Client: An arginine on one of the target's strands meets several antibody side chains at once. The target is a rhodanese-related sulfurtransferase from Clostridiaceae, possibly one domain of it, and the binder is an Fv.

Target: MLIIEVLQEWYKNISKSSISTGIQIETTDNCGWCVCIDLFDTAYETKNFDTVCVRKSDDNWFKCIKENGLFKGCGGIQNLEDILNVFYCWIK

Starting Fv: VH: QVQLVQSGAEVKKPGASVKVSCKASGYNFTDVIIHWVRQAPGQGLEWVGWIRLDEGSKFYAQKFRGRVTMTRDTSISTAYMELSRLRSDDTAVYYCARDEEDDVYEYAEYWGRGTLVTVSS VL: QAVLTQPPSVSGAPGQRVTISCTGSSSKNVVFDDVHWYQQLPGTAPKLLIYGANKKPSGVPDRFSGSKSGTSASLAITGLQAEDEADYYCQSEPMYGPGVVFGGGTQLTVL

The two are predicted to dock like this:
Amino acid sequence: MLIIEVLQEWYKNISKSSISTGIQIETTDNCGWCVCIDLFDTAYETKNFDTVCVRKSDDNWFKCIKENGLFKGCGGIQNLEDILNVFYCWIK
Amino acid sequence: QVQLVQSGAEVKKPGASVKVSCKASGYNFTDVIIHWVRQAPGQGLEWVGWIRLDEGSKFYAQKFRGRVTMTRDTSISTAYMELSRLRSDDTAVYYCARDEEDDVYEYAEYWGRGTLVTVSS
Amino acid sequence: QAVLTQPPSVSGAPGQRVTISCTGSSSKNVVFDDVHWYQQLPGTAPKLLIYGANKKPSGVPDRFSGSKSGTSASLAITGLQAEDEADYYCQSEPMYGPGVVFGGGTQLTVL
């Protein structure tokens, strides 16, 4: 399944029964990516998440945490899919 | 037991370069990241950058980019930090510190004793 | 960019409790992941005191503890002793990069 389809299906499912503000993906000032996914009022709000930290190089790194009802992931310029795959593996 | 042994004190003139070494020993099955942190006399800790000993991948603090080069020699588990175009305000104790890559936290549990680098005319 | 702010100094009498704050600031909604604390006795290298906001490596006395709430972290020392007189640094890893940031340090004076 393509990661875009995963995100669409996830949001479709939670939007039926929650007031979550959904998914935000943006570029950062230092040529990287930041993903913020609102888990509030979803089944995932209280689901345990083990922090992920990968440090390969200046432009190949990513970090993912769950904090205050949010999934937060940041990474280097080539790491958007790595962040989203962490989320996908956690929700499935 | 983890141990970090640093090279001896150095005295340099402005415009020169210095290369400080840090030999890591005690365990060879864990990915090792060496941080370099400096402390000018009477000042706080200032992070310079890190290097992975296994791959040589590195990341430098913005302030030092263009002047610092971090390298390593895996055969002797040694990291190096070279700082070029030295100025008097580079006078500091330079520490190496070991970060455990398999831990999700980014902190330094083991520190070398430091290498004093003095830059004077 | 990311800054960790500590009071420049704190003091306490022997036997008292002191706290040292560490407050993160960021130009965006970036929250520091975790906070770690180091003790630096005069003339020595820093020593890890607390990691992951509240965890202690072996050999650190029970009177040292850490906590975190939002963008602030705190190191608490109870039963203050003369040997606790040192500089204390917080350190964190900002979300926007693979590097780390140190706080400016806090000089603890006993008496």
């Amino acid at each position: 399944m393509l990661i875009i389809e995963v995100l669409q299906e996830w949001y479709k499912n939670i939007s039926k029964s929650s007031i979550s503000t959904g998914i935000q993906i943006e570029t950062t000032d230092n040529c990287g990516w930041c993903v913020c996914i609102d888990l509030f009022d979803t089944a995932y709000e209280t689901k345990n998440f083990d922090t992920v930290c990968v440090r390969k190089s200046d432009d190949n790194w990513f970090k993912c945490i769950k904090e205050n009802g949010l999934f937060k992931g940041c990474g280097g310029i080539q790491n958007l899919e790595d962040i989203l795959n962490v989320f996908y593996c956690w929700i499935k | 037991q983890v141990q970090l042994v640093q090279s001896g004190a150095e005295v340099k003139k402005p415009g020169a370069s210095v290369k400080v070494s840090c030999k890591a020993s005690g365990y060879n099955f864990t990915d090792v990241i060496i941080h370099w942190v400096r402390q000018a006399p009477g000042q706080g800790l200032e992070w310079v950058g890190w290097i992975r000993l296994d791959e040589g991948s590195k990341f430098y603090a913005q302030k030092f980019r263009g002047r610092v080069t971090m390298t390593r020699d895996t055969s002797i588990s040694t990291a190096y930090m070279e700082l070029s175009r030295l100025r008097s305000d580079d006078t500091a104790v330079y520490y190496c510190a070991r970060d455990e890559e398999d831990d999700v936290y980014e902190y330094a549990e083991y520190w070398g004793r430091g290498t004093l680098v003095t830059v004077s005319s | 960019q990311a800054v960790l702010t500590q009071p420049p100094s704190v003091s306490g009498a022997p036997g008292q409790r002191v706290t040292i704050s560490c407050t993160g600031s960021s130009s965006k909604n970036v929250v520091f992941d975790d906070v770690h604390w180091y003790q630096q006795l005069p003339g020595t290298a820093p020593k890890l005191l607390i990691y992951g906001a509240n965890k202690k490596p072996s050999g650190v006395p029970d009177r040292f503890s850490g906590s975190k709430s939002g963008t602030s972290a705190s190191l608490a020392i109870t039963g203050l002793q003369a040997e606790d007189e040192a500089d204390y640094y917080c350190q964190s890893e900002p979300m926007y990069g693979p590097g780390v940031v140190f706080g400016g340090g806090t000089q603890l004076t006993v008496l």

Consultant: That is R55, numbering each chain sequentially. Heavy W50 rests against it, while heavy D99 and E106 form salt bridges to it. Light CDR-L3 covers target W61, K63, I65 and their neighbors. The structures are computed, and every outcome reflects how a structure predictor rates the interface, with nothing measured.

Client: What happens with heavy R52Q, E55Y and Y105H plus light Y96W?

Consultant: This variant comes out behind in the prediction. In the parent, here the starting design, heavy R52 hydrogen-bonds to the backbone of target R55, and light Y96 lies against target C34 and C74. The variant cannot be placed reliably, so its contacts are unknown and no single change takes the blame.

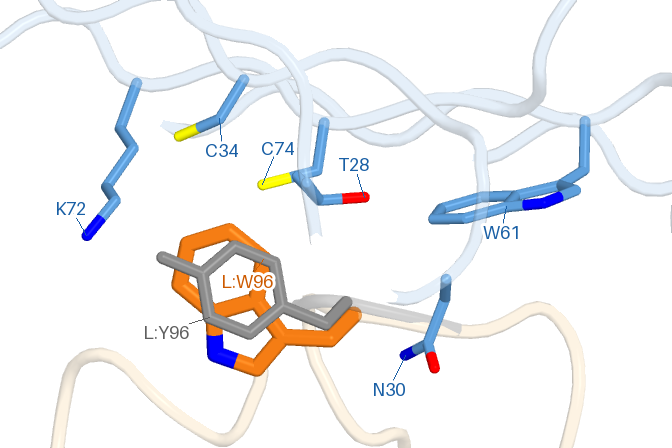
Light Y96W is shown with the old side chain gray, the new one orange, and target residues including N30, C34 and C74 blue. Only one of the repeated predictions is pictured each time, with dashes for its possible hydrogen bonds; the text follows the consensus of the predictions, so the two can differ.

Client: And heavy F59Y, in CDR-H2?

Consultant: It is predicted to be harmless, but the parent stays. Either ring leans on target D58, so the added hydroxyl seems to offer little.

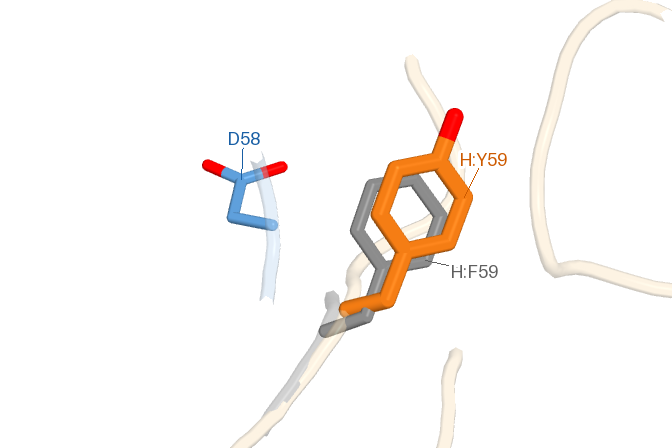
Heavy F59Y is shown beside target D58.

Client: What about its neighbor, heavy K58T?

Consultant: It is expected to help greatly, and this variant becomes the parent. Lysine only grazes target D58, and threonine grazes target S57 and D58, which hardly explains the gain. Perhaps the branched side chain steadies the local backbone, or removing a positive charge suits this basic site.

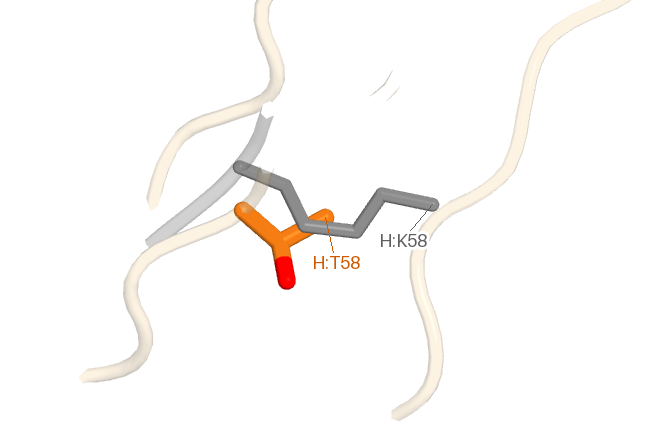
Heavy K58T is shown with no target residue close enough to draw.

Client: How does heavy E106L fare in CDR-H3?

Consultant: It gives a poorer predicted binder. Glutamate forms salt bridges with target R55 and K63 and touches target C53, whereas leucine merely rests on R55. Heavy D99 also loses its bridge. Light E93 and D33 take up the two target charges, and heavy V104 gains a backbone hydrogen bond to target R55, but apparently these do not compensate.

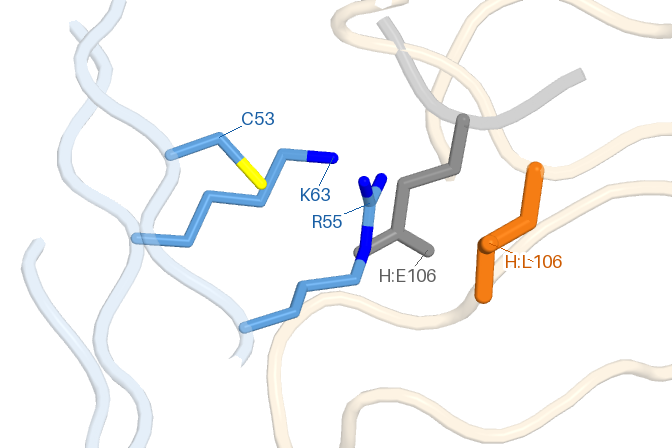
Heavy E106L is shown with target C53, R55 and K63.

Client: Back in CDR-H2, what does heavy R52N do?

Consultant: It is expected to hurt. Arginine bonds to the backbone of target R55 and lies against target K56 despite their like charges. Asparagine scarcely reaches either. Heavy E55 gains a salt bridge to target K56, yet the lost reach seems to matter more.

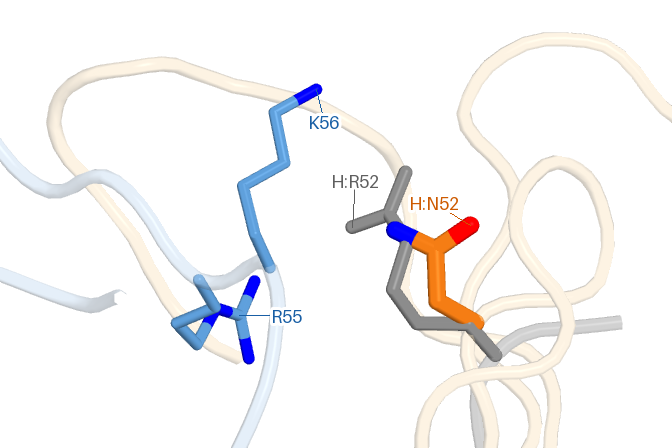
Heavy R52N is shown with target R55 and K56.

Client: And heavy E109D, in CDR-H3?

Consultant: The prediction is about level, so the parent stays. Neither acid makes lasting contact with the target, which probably explains why length matters little.

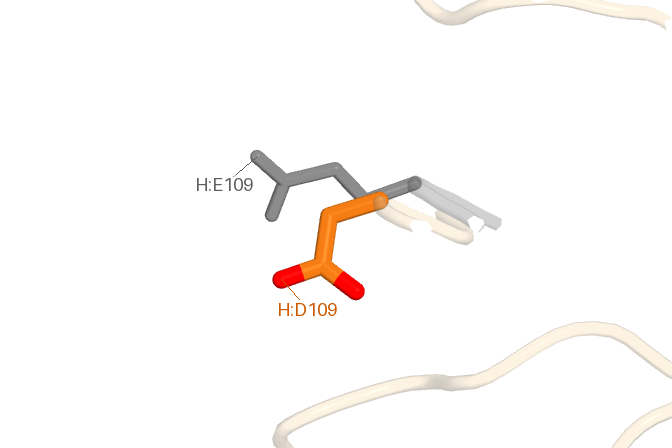
Heavy E109D is shown with no target residue in drawing range.

Client: What about light D33F, in CDR-L1?

Consultant: It is expected neither to help nor to hurt, and is not kept. Aspartate brushes target T51 and I65, while phenylalanine settles against both, plus target C53 and K63. More contact does not necessarily improve a design.

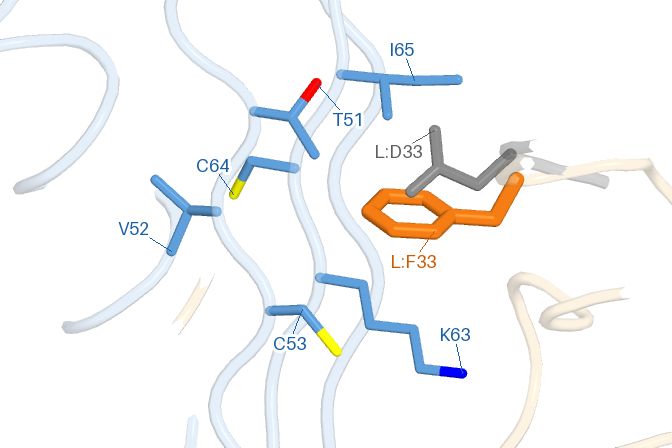
Light D33F is shown with target residues including T51, C53, K63 and I65.

Client: How about light P98F, in CDR-L3?

Consultant: That is predicted to be very harmful. Proline sits against target W61, and with phenylalanine no reliable binding arrangement emerges. The larger ring may not fit, or the loop may need proline's rigidity.

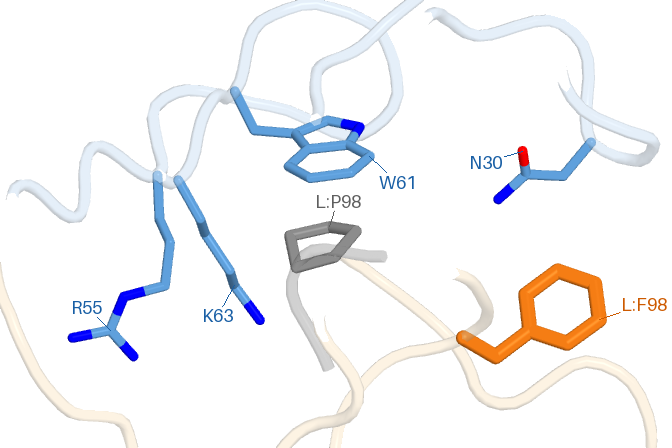
Light P98F is overlaid on the parent's pose, with target N30, R55, W61 and K63.

Client: What does heavy R52L do?

Consultant: It comes out far behind in the prediction. Leucine loses the hydrogen bond and only skims target R55 and K56, while heavy W50 loses contact with target S57. Together with asparagine's result, this suggests the position needs both length and a hydrogen-bond donor.

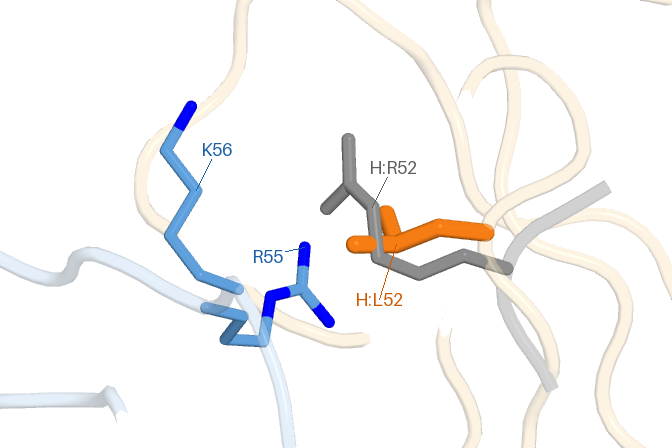
Heavy R52L is shown beside target R55 and K56.

Client: What if light V31G, D33L, Y96N and G97S come together?

Consultant: The variant is a far better predicted binder and becomes the parent. Light G31 gives up valine's contact with target I65, and light L33 now lies against target K63. Light N96 and S97 preserve the backbone hydrogen bonds to target N30 and K63, respectively.

The surrounding network also shifts. Light E93 now bridges target R55 and K63, and heavy V104 gains a backbone hydrogen bond to R55. Heavy D99 loses its bridge to target R55, heavy E106 its bridge to target K63, and heavy D103 its backbone bond to target C53. The loops may seat better, but no single change can take the credit.

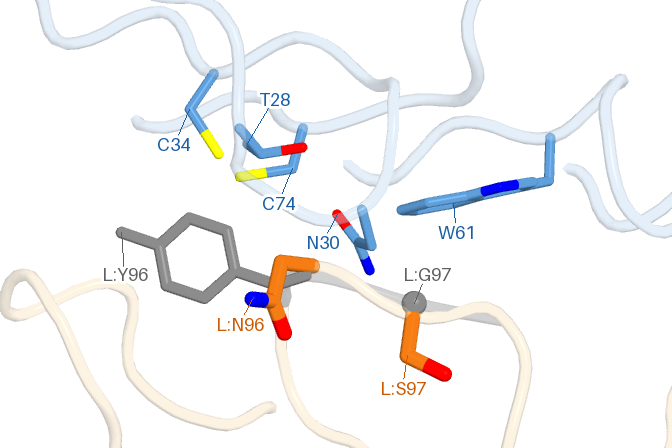
Light Y96N and G97S are shown with target residues including N30, C34 and W61.

Client: And heavy Y105L with light F32V, A53N and M95F?

Consultant: Together they are expected to hurt. Light F95 covers the same patch as methionine: target K63, I65 and K72 through C74. Heavy L105 and light V32 lose faint contacts with target T51 and E67, respectively, and light position 53 stays out of contact. Losing light E93's bridges and heavy V104's hydrogen bond may be the cost, although heavy D99's bridge returns.

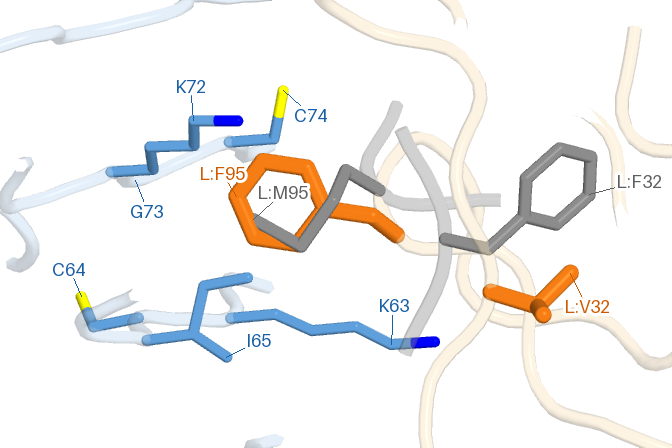
Light M95F and F32V are shown with target residues including K63, I65 and K72.

Client: What about light K56R, in CDR-L2?

Consultant: It is predicted to be harmless, with no gain to carry forward. The charge is conserved, and neither side chain steadily touches the target.

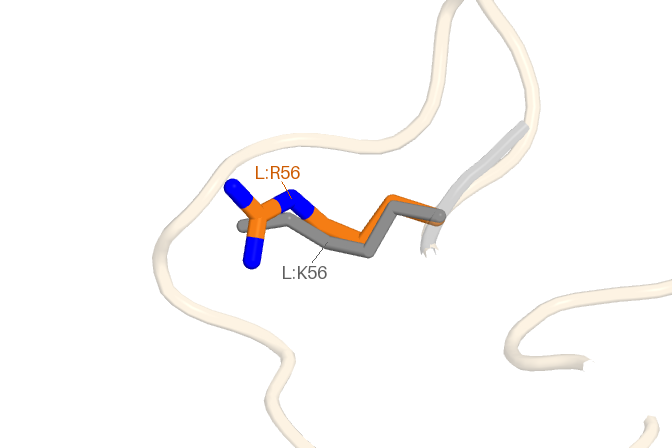
Light K56R is shown with no target residue near enough to draw.

Client: How does light P94W fare in CDR-L3?

Consultant: It makes a much poorer predicted binder. The backbone hydrogen bond to target K63 survives, but neighboring light E93 loses both bridges and heavy V104 its hydrogen bond, while heavy D99 returns to target R55. Proline may hold the loop in a shape that aims light E93 at the target.

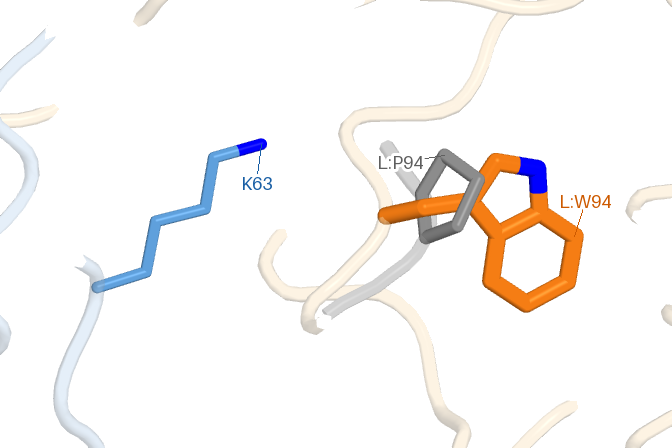
Light P94W is shown beside target K63.

Client: And heavy D103G and Y105T with light V30A and L33I?

Consultant: This combination comes out behind in the prediction. Heavy G103 gains a backbone bond to target C53, light I33 adds contact with target I65, and heavy D99 and E106 regain bridges. However, heavy T105 and light A30 shed faint contacts, heavy V104 lets go of target T51 and R55, and light E93 loses its bridge to R55. The losses seem to outweigh the gains, though the responsible change is unclear.

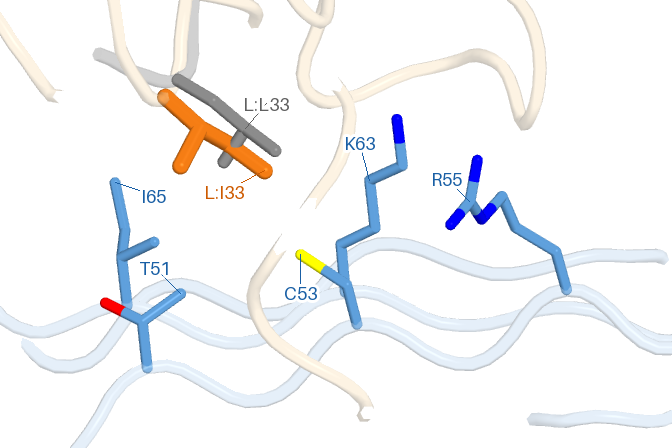
Light L33I is shown with target T51, C53, R55, K63 and I65.

Client: What does heavy Y105A do alone?

Consultant: It is predicted to be harmful. Tyrosine only brushes target T51 and R55, and alanine only target C53, but adjacent heavy V104 again loses its hold on T51 and R55. The ring may help by positioning CDR-H3.

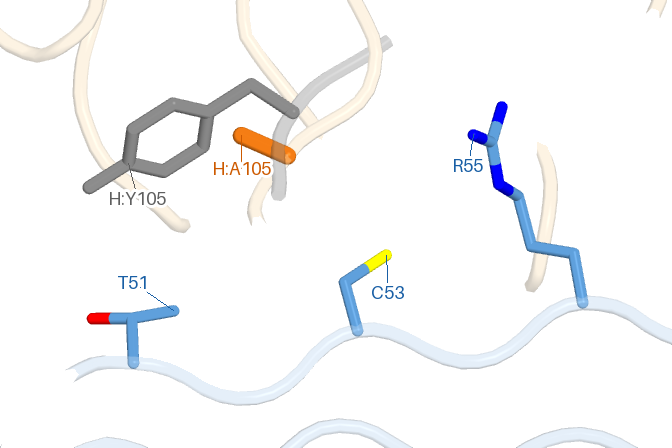
Heavy Y105A is shown with target T51, C53 and R55.

Client: Which design is best overall?

Consultant: The one carrying heavy K58T and light V31G, D33L, Y96N and G97S. It is a far better predicted binder than the start, with a confidently modelled interface.

Final Fv: VH: QVQLVQSGAEVKKPGASVKVSCKASGYNFTDVIIHWVRQAPGQGLEWVGWIRLDEGSTFYAQKFRGRVTMTRDTSISTAYMELSRLRSDDTAVYYCARDEEDDVYEYAEYWGRGTLVTVSS VL: QAVLTQPPSVSGAPGQRVTISCTGSSSKNVGFLDVHWYQQLPGTAPKLLIYGANKKPSGVPDRFSGSKSGTSASLAITGLQAEDEADYYCQSEPMNSPGVVFGGGTQLTVL

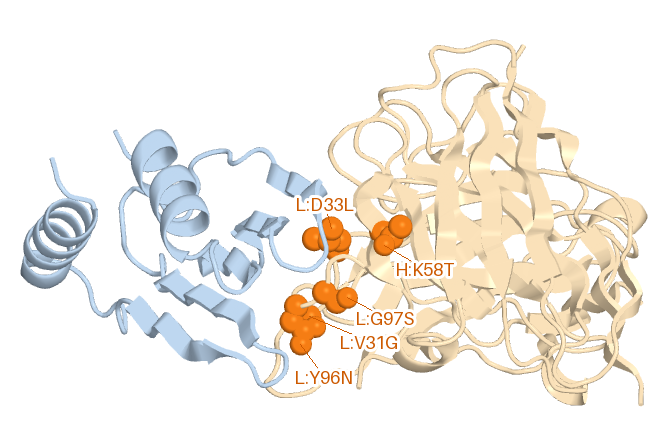
The final complex is shown with the target pale blue, the binder pale orange, and side chains that differ from the start as orange spheres.

Client: So what does this target want from a binder?

Consultant: The predictions favor acids facing target R55 and K63, supplied by heavy E106 and light E93, and a long donor, heavy R52, reaching the target backbone. Backbone hydrogen bonds involving heavy V104 and light positions 94, 96 and 97 surround these contacts. Light M95 covers the patch around target I65, light P98 meets target W61, and either phenylalanine or tyrosine serves at heavy 59.

They also favor heavy T58 and Y105, despite their scant contact, and the retained light changes as a set. They argue against shortening heavy R52, making heavy E106 hydrophobic, replacing light P94 or P98 with bulky aromatics, or adding contact for its own sake.